Student: The target is a BON domain-containing protein from a Planctomycetales bacterium.

Target sequence: MMTAEPTKPARHSPADIAASILRDSSYQPIRALKCSFRDGVLTIEGRLPNFHMNQLALTAVQDIEGVARIDNKVDVAR

Starting antibody Fv: VH: QVQLVQSGAEVKKPGASVKVSCKASGYSFKKHLTHWVRQAPGQRLEWMGWISPYDGDTRYSQKFQDRVTITRDTSTTTAYMELSSLRSEDTAVYYCALDIISLSGGILTIWGQGTMVTVSS VL: DIVMTQSPDSLAVSLGERATINCKSSQSLLYDDIDQNSLAWYQQKPGQPPNLLIYWASTRASGVPDRFSGSGSGTDFTLTISSLQAEDVAVYYCHQDYDDNWTFGGGTKVEIK

This is the structural model for those sequences.
């Protein structure tokens, strides 16, 4: 029988890491995006005014440890 | 420091194609979109398109969409712009530029040195 | 295409004096719900690539001197150099990234009078 040690203080979740990255963006609409993470899937949602900004957001968060797939739920609308 | 180094000057005949390279160093190639912008002598800047490092998605200027192809090679940290069916009015300096997502950035903050492409008979 | 019209085509200004450059777009560049104008200003010196000065109409890029300021909204925008320096001799371009077909203005050449 192996007793679990208390885990170290919680590390930032992939969602928290993604939100922090997007908050540093020079593009204001990107800073407002919402992130969530479940079962290896990082979800990004909100509204962006063009496809360029959507690709910037996806590019910014593509290499986060623990993320197997990004679900892009951003609404691109002017 | 991030640097973009472009391939050397080219001389082409009408009807040919040109492929210009843009090698990134000193920064993660995966962290930004690469844009291409040209400038004919004495003329305004013209945006040609961008490529995303995320999924390779591209957007092209309506003016160039039938003749331009933008690609990238992650293993060599290099982006490419190919313009086909060249005409004399395609004589220009071709720039690559980065779209940096950090707070210190902005739109097209880092530019390559430019590549002169001359189209003449 | 969104047409970007700059005026004047050229401008001569004495050292230390104010230079004013105008840019008009054929349609609004304002995203109303976030109060953001998709308008940038670039400086280009001979033989050099462009250098970003201002984005979102009024936000100064990192390292750009305080004498450069941008203003305006919607379709009418202004770049102001409050006290022209010798190193400010260049061509200045406005640029829109509102839609997915980006365009630049025709440029304004600034010279020392």
């Amino acid at each position: 029988m192996m007793t679990a040690e208390p885990t170290k203080p919680a590390r930032h979740s992939p969602a928290d890491i993604a939100a922090s990255i997007l908050r540093d963006s020079s593009y204001q609409p990107i800073r407002a995006l919402k992130c969530s993470f479940r079962d290896g899937v990082l979800t990004i949602e909100g509204r962006l005014p063009n496809f360029h900004m959507n690709q910037l957001a996806l590019t910014a968060v593509q290499d986060i440890e623990g993320v197997a797939r990004i679900d892009n739920k951003v609404d691109v609308a002017r | 420091q991030v640097q973009l180094v472009q391939s050397g000057a080219e001389v082409k005949k009408p009807g040919a194609s040109v492929k210009v390279s843009c090698k990134a160093s000193g920064y993660s190639f995966k962290k930004h979109l690469t844009h291409w912008v040209r400038q004919a002598p004495g003329q305004r800047l013209e945006w040609m398109g961008w490529i995303s490092p995320y999924d390779g998605d591209t957007r092209y200027s309506q003016k160039f969409q039938d003749r331009v192809t933008i690609t990238r090679d992650t293993s060599t940290t290099t982006a490419y712009m190919e313009l086909s069916s060249l005409r004399s009015e395609d004589t220009a300096v071709y720039y690559c530029a980065l779209d940096i997502i950090s707070l210190s950035g902005g739109i097209l903050t880092i530019w390559g040195q430019g590549t002169m492409v001359t189209v003449s008979s | 295409d969104i047409v970007m019209t700059q005026s004047p085509d050229s401008l001569a200004v004495s050292l230390g004096e104010r230079a004013t450059i105008n840019c008009k777009s054929s349609q609004s560049l304002l995203y109303d719900d976030i109060d953001q104008n998709s308008l940038a200003w670039y400086q280009q010196k001979p033989g050099q690539p462009p250098n970003l000065l201002i984005y979102w109409a009024s936000t100064r890029a990192s390292g750009v001197p305080d004498r450069f300021s941008g203003s305006g909204s919607g379709t009418d925008f202004t770049l102001t150099i409050s006290s022209l320096q010798a190193e400010d001799v260049a061509v200045y371009y406005c640029h829109q990234d509102y839609d997915d077909n980006w365009t630049f203005g025709g440029g304004t050449k600034v010279e020392i009078k």

Tutor: Every structure and outcome here comes from computation, not from measurement.

Student: Numbering each chain sequentially, what is the expected affinity change with tyrosine in place of VL Ile34?

Tutor: A large predicted increase. In CDR-L1, isoleucine touches the target's Pro29, while tyrosine covers both Pro29 and Gln28. The broader ring probably suits this short helical stretch. This mutant becomes the template.

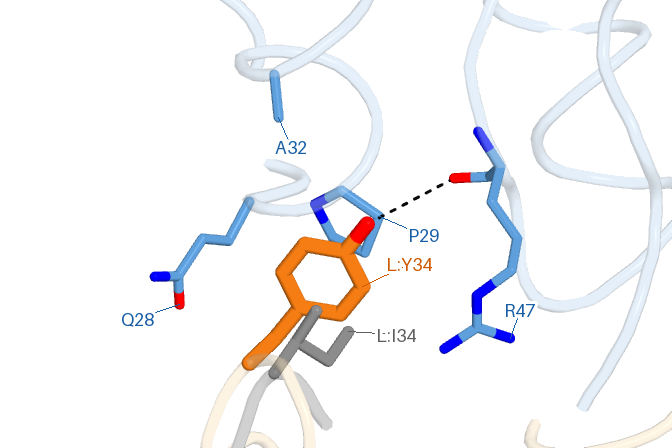
Tyrosine in place of VL Ile34 near Gln28, Pro29, Ala32 and Arg47, with the old side chain gray, the new one orange and target residues blue. The close-ups each come from a single predicted structure, whose polar contacts are dashed; only those that persist from model to model count as bonds in the text.

Student: Is binding gained or reduced with lysine in place of VL Tyr31?

Tutor: Greatly reduced, in the model. This CDR-L1 tyrosine lies against the target's Pro49 and Met53 and hydrogen-bonds to Asn50. Lysine still touches Pro49 and bonds to its backbone, but gives up the other partners. A flexible, charged chain seems a poor substitute for the ring, and the template stays.

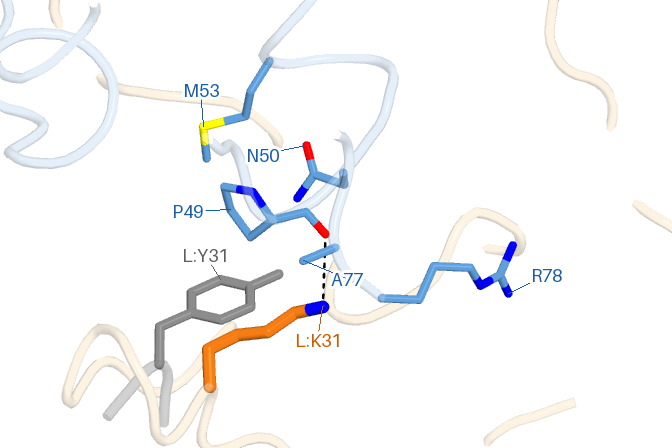
Lysine in place of VL Tyr31, with target Pro49, Asn50, Met53, Ala77 and Arg78.

Student: Is the interaction likely to be reinforced by glycine in place of VL Trp102?

Tutor: No, likely undermined, and badly. The CDR-L3 tryptophan rests against the target's His52, whereas glycine makes no lasting contact. VH Asp99 also loses its hydrogen bond to His52, although VL Asp100 gains one. Removing the ring probably leaves a gap beside the histidine, so the edit is dropped.

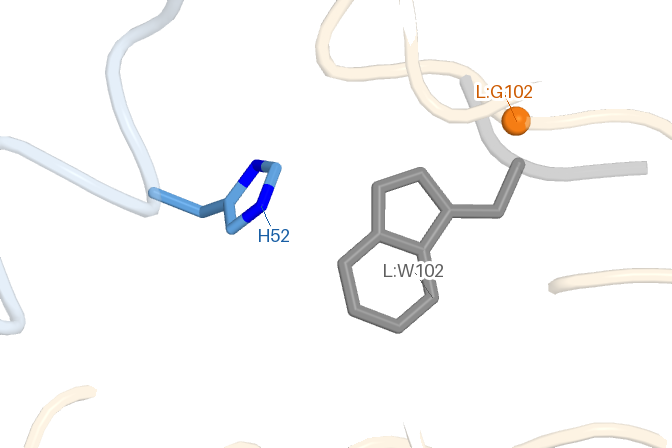
Glycine in place of VL Trp102, with target His52.

Student: How is affinity expected to change with isoleucine in place of VL Gln36?

Tutor: It is predicted to fall, so the template stands. In CDR-L1, glutamine only grazes the target's Gln28 and Met53, and isoleucine only grazes Gln28 and Pro29. VL Asp100 loses touch with target Asn50, but the contacts offer no clear explanation.

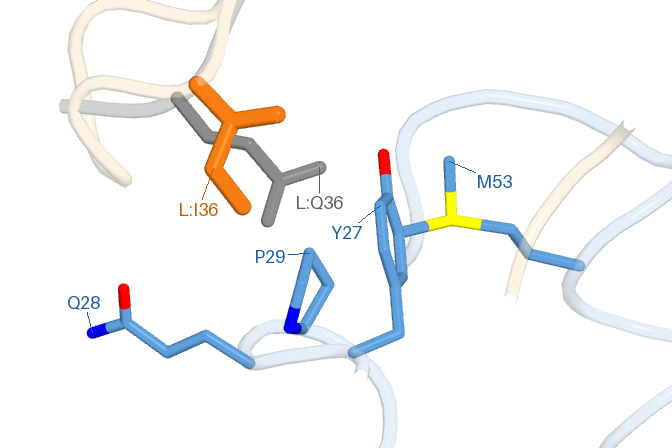
Isoleucine in place of VL Gln36, with target Tyr27, Gln28, Pro29 and Met53.

Student: Do we gain or lose binding with leucine in place of VL Tyr98?

Tutor: We gain, by prediction, and this is the new template. The CDR-L3 position keeps its backbone hydrogen bond to the target's Asn50 but no longer touches Arg78. VL Tyr31 loses its bond to Asn50, while VL Asp35 now bonds to target Gln28 and VL Gln36 to the backbone of Ser26. The benefit may be indirect, through a better-seated CDR-L1.

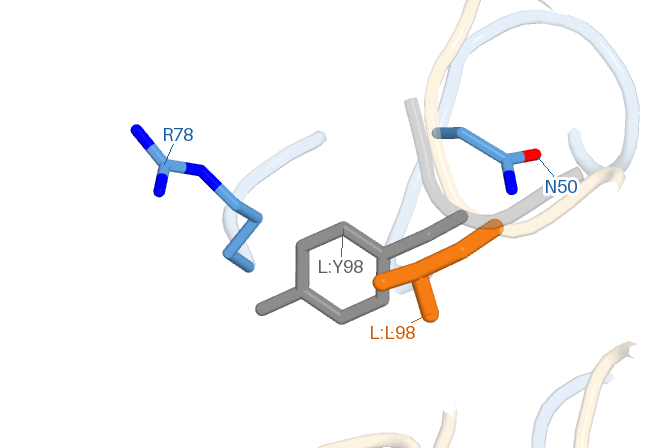
Leucine in place of VL Tyr98, with target Asn50 and Arg78.

Student: Would glutamate in place of VL Gln36 reinforce the interaction?

Tutor: No, it likely undermines it. In this template, the glutamine hydrogen-bonds to the target's backbone at Ser26 and Gln28. Glutamate merely brushes that stretch, and VL Asp35 loses its backbone bond to Gln28. Like isoleucine, glutamate lacks the amide that can donate hydrogen bonds, which may explain both results. Glutamine stays.

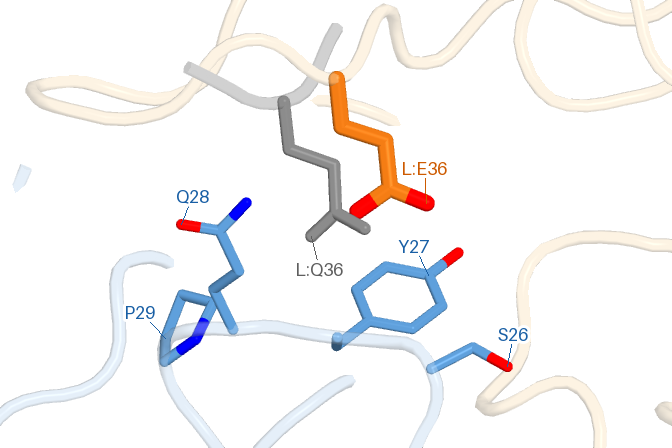
Glutamate in place of VL Gln36, with target Ser26, Tyr27, Gln28 and Pro29.

Student: What affinity change should we expect from asparagine in place of VL Asp35?

Tutor: A predicted decrease. Aspartate holds the target's Gln28 through both backbone and side chain, while asparagine makes no stable contact. Its neighbor VL Gln36 also lets go of Gln28. The carboxylate may be the better acceptor here and help shape CDR-L1, so it is kept.

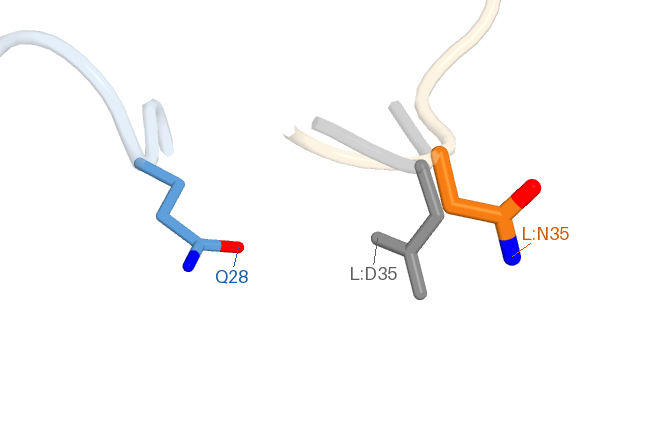
Asparagine in place of VL Asp35, with target Gln28.

Student: Is binding gained or reduced with valine in place of VH Leu33, leucine in place of VH Pro53 and serine in place of VH Gly105?

Tutor: Sharply reduced, in the prediction. CDR-H1 position 33 shifts from the target's Gln55 to His52 and Leu56. CDR-H2 position 53 loses target Thr59, and the CDR-H3 serine only skims His52, Met53 and Leu56, where glycine had no regular partner. VH Asp99 also loses its bond to His52. No single edit can be blamed, and none is kept.

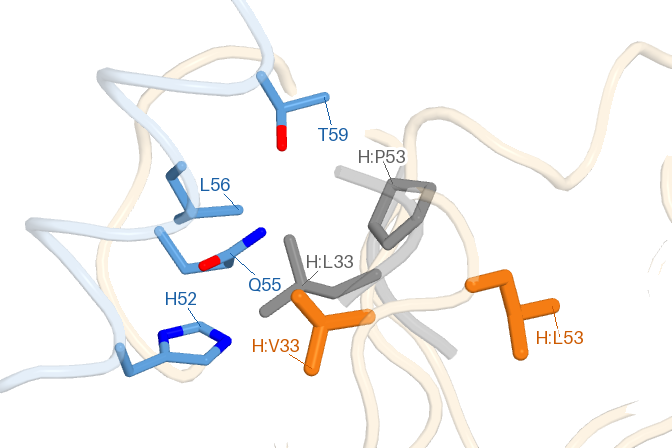
Valine in place of VH Leu33 and leucine in place of VH Pro53, with target His52, Gln55, Leu56 and Thr59.

Student: Is the interaction likely to be strengthened by aspartate in place of VL Leu98?

Tutor: No, likely weakened. Aspartate keeps the backbone bond to the target's Asn50 and adds a salt bridge to Arg78. However, VH Trp50 loses target Phe51, and VH Leu103 loses Ser25 and Ser26. Both tyrosine and aspartate reach Arg78 yet trail leucine, so that contact may not repay the shifts elsewhere. Leucine remains.

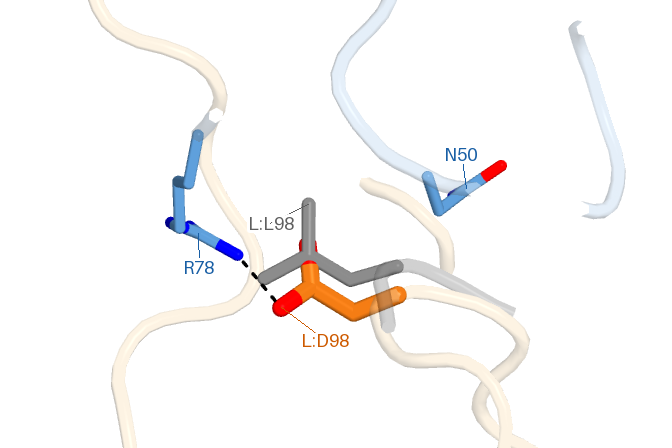
Aspartate in place of VL Leu98, with target Asn50 and Arg78.

Student: What is the expected affinity change with threonine in place of VH Ser102, arginine in place of VL Tyr31 and serine in place of VL Trp56?

Tutor: A large predicted decrease, so all are discarded. VH position 102 has no persistent contact either way. Arginine keeps the target's Pro49 and bonds to the backbone of Ala77, but loses Pro29 and Met53. In CDR-L2, serine gives up the tryptophan's contacts with target Ser26 and Tyr27. Losing these rings is a plausible cause, though the edits cannot be separated.

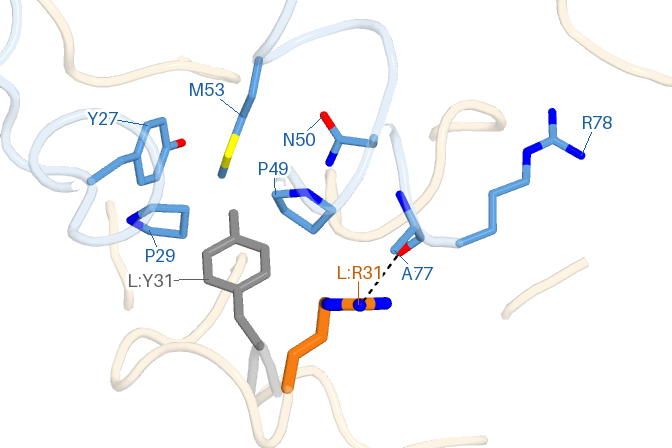
Arginine in place of VL Tyr31, with target Tyr27, Pro29, Pro49, Asn50, Met53, Ala77 and Arg78.

Student: Does binding rise or fall with phenylalanine in place of VH His32?

Tutor: Modelled binding falls, and histidine stays. Neither side chain at this CDR-H1 position holds a contact with the target. VH Leu103 loses its backbone bond to target Ser26 while other contacts appear, so any effect is probably indirect.

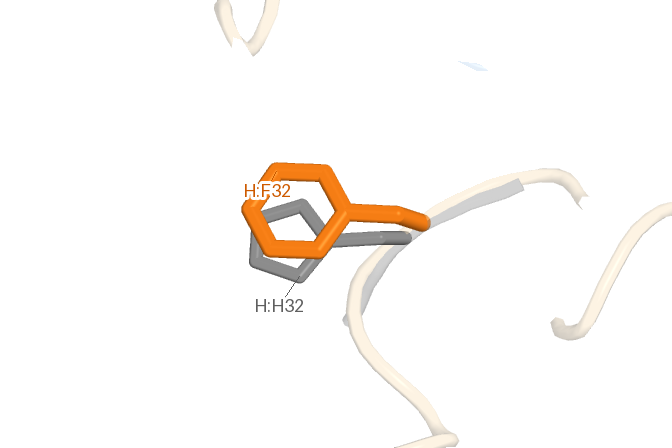
Phenylalanine in place of VH His32, with no target residue near enough to be drawn.

Student: On the present template, is the interaction likely to be reinforced by lysine in place of VL Tyr31?

Tutor: No, likely undermined, again severely. Tyrosine spans the target's Pro29, Pro49 and Met53, while lysine retains only Pro49. VL Asp35 also loses its backbone bond to target Gln28. This largely nonpolar patch appears to prefer a ring to a long cationic chain, so tyrosine is retained.

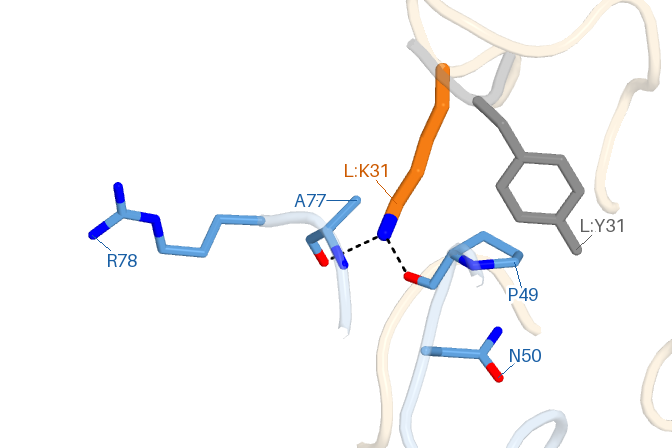
Lysine in place of VL Tyr31, with the old binder laid onto the new pose, near target Pro49, Asn50, Ala77 and Arg78.

Student: What should happen to affinity with leucine in place of VH Ser102?

Tutor: It is expected to decrease. The CDR-H3 serine has no lasting partner, and leucine just brushes the target's Ile21. Meanwhile, VH Leu103 and VL Asp35 lose their backbone bonds to target Ser26 and Gln28, respectively. The added bulk may unsettle the loops for little return, and the template is unchanged.

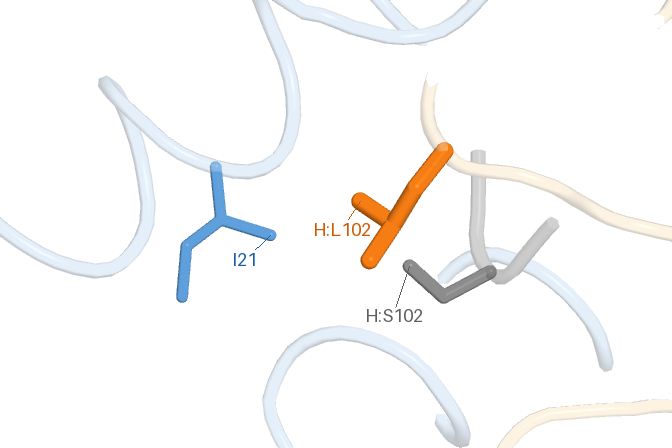
Leucine in place of VH Ser102, with target Ile21.

Student: Is binding gained or reduced with valine in place of VH Tyr54?

Tutor: Reduced, according to the prediction. From CDR-H2, tyrosine reaches the target's Leu58, Gln62 and Ile70. Valine touches Leu58 and Thr59 but seems too short to cover the rest, so tyrosine stays.

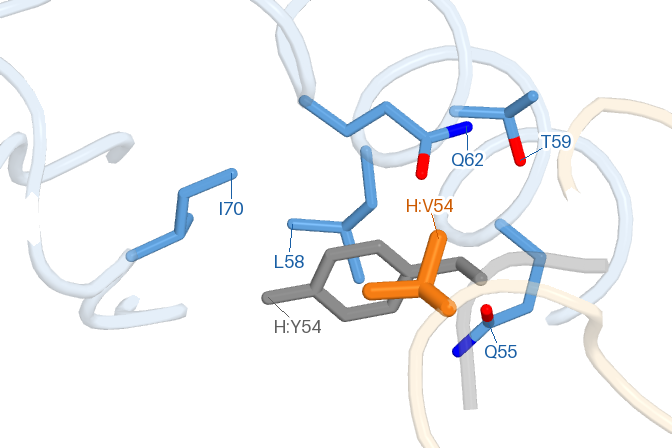
Valine in place of VH Tyr54, with target Gln55, Leu58, Thr59, Gln62 and Ile70.

Student: Is the interaction likely to be reinforced by threonine in place of VH Asp99, proline in place of VH Ile101 and phenylalanine in place of VL Trp102?

Tutor: Yes, likely reinforced, and all are carried forward. In CDR-H3, threonine keeps the hydrogen bond to the target's His52 and adds contact with Leu56. Proline also meets Leu56, where isoleucine had no steady partner, and phenylalanine preserves a ring against His52. VH Lys30 gains a salt bridge to target Asp63, though VH Leu103 loses Ser25 and Ser26. Better nonpolar cover of Leu56 may help, but no edit can take the credit alone.

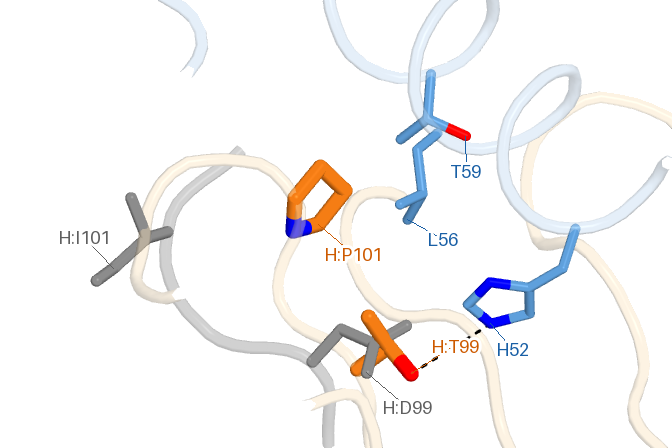
Threonine in place of VH Asp99 and proline in place of VH Ile101, with target His52, Leu56 and Thr59.

Student: Which design is best overall?

Tutor: That last mutant, which is predicted to bind far better than the start, with a confidently modelled interface. It carries VL Tyr34, Leu98 and Phe102, and VH Thr99 and Pro101.

Final sequence: VH: QVQLVQSGAEVKKPGASVKVSCKASGYSFKKHLTHWVRQAPGQRLEWMGWISPYDGDTRYSQKFQDRVTITRDTSTTTAYMELSSLRSEDTAVYYCALTIPSLSGGILTIWGQGTMVTVSS VL: DIVMTQSPDSLAVSLGERATINCKSSQSLLYDDYDQNSLAWYQQKPGQPPNLLIYWASTRASGVPDRFSGSGSGTDFTLTISSLQAEDVAVYYCHQDLDDNFTFGGGTKVEIK

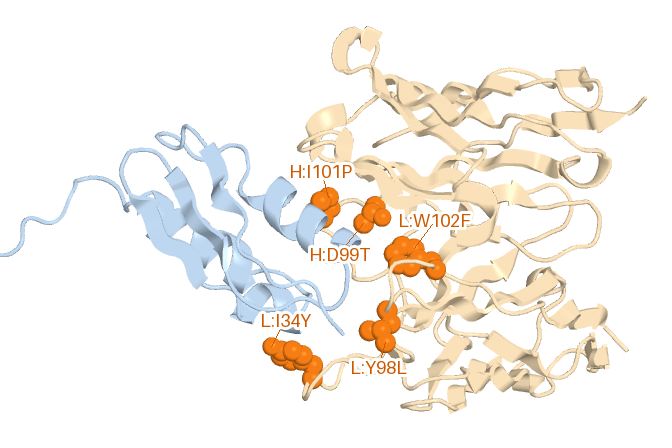
The final complex, with the target pale blue, the binder pale orange and side chains that differ from the start as orange spheres.

Student: What does this target want from a binder?

Tutor: The predictions favor aromatic rings at VL 31 and 34 around the target's Pro29 and Pro49, at VL 102 against His52, and at VH 54 across Leu58, Gln62 and Ile70. They favor hydrogen bonding from VL Asp35 and Gln36 to the target's Ser26 to Gln28 stretch, and leucine over tyrosine or aspartate at VL 98.

Less certainly, since they were changed only in groups, they favor VL Trp56 against target Tyr27, and VH Thr99 and Pro101 over Leu56, with a hydrogen bond to His52 preserved.

They argue against positive charge at VL 31, shrinking the rings to glycine or valine, and adding hydrophobic bulk at VH 32 or 102. Even swapping acid and amide at VL 35 or 36 is predicted to cost binding, and a new salt bridge to target Arg78 need not outweigh contacts lost elsewhere.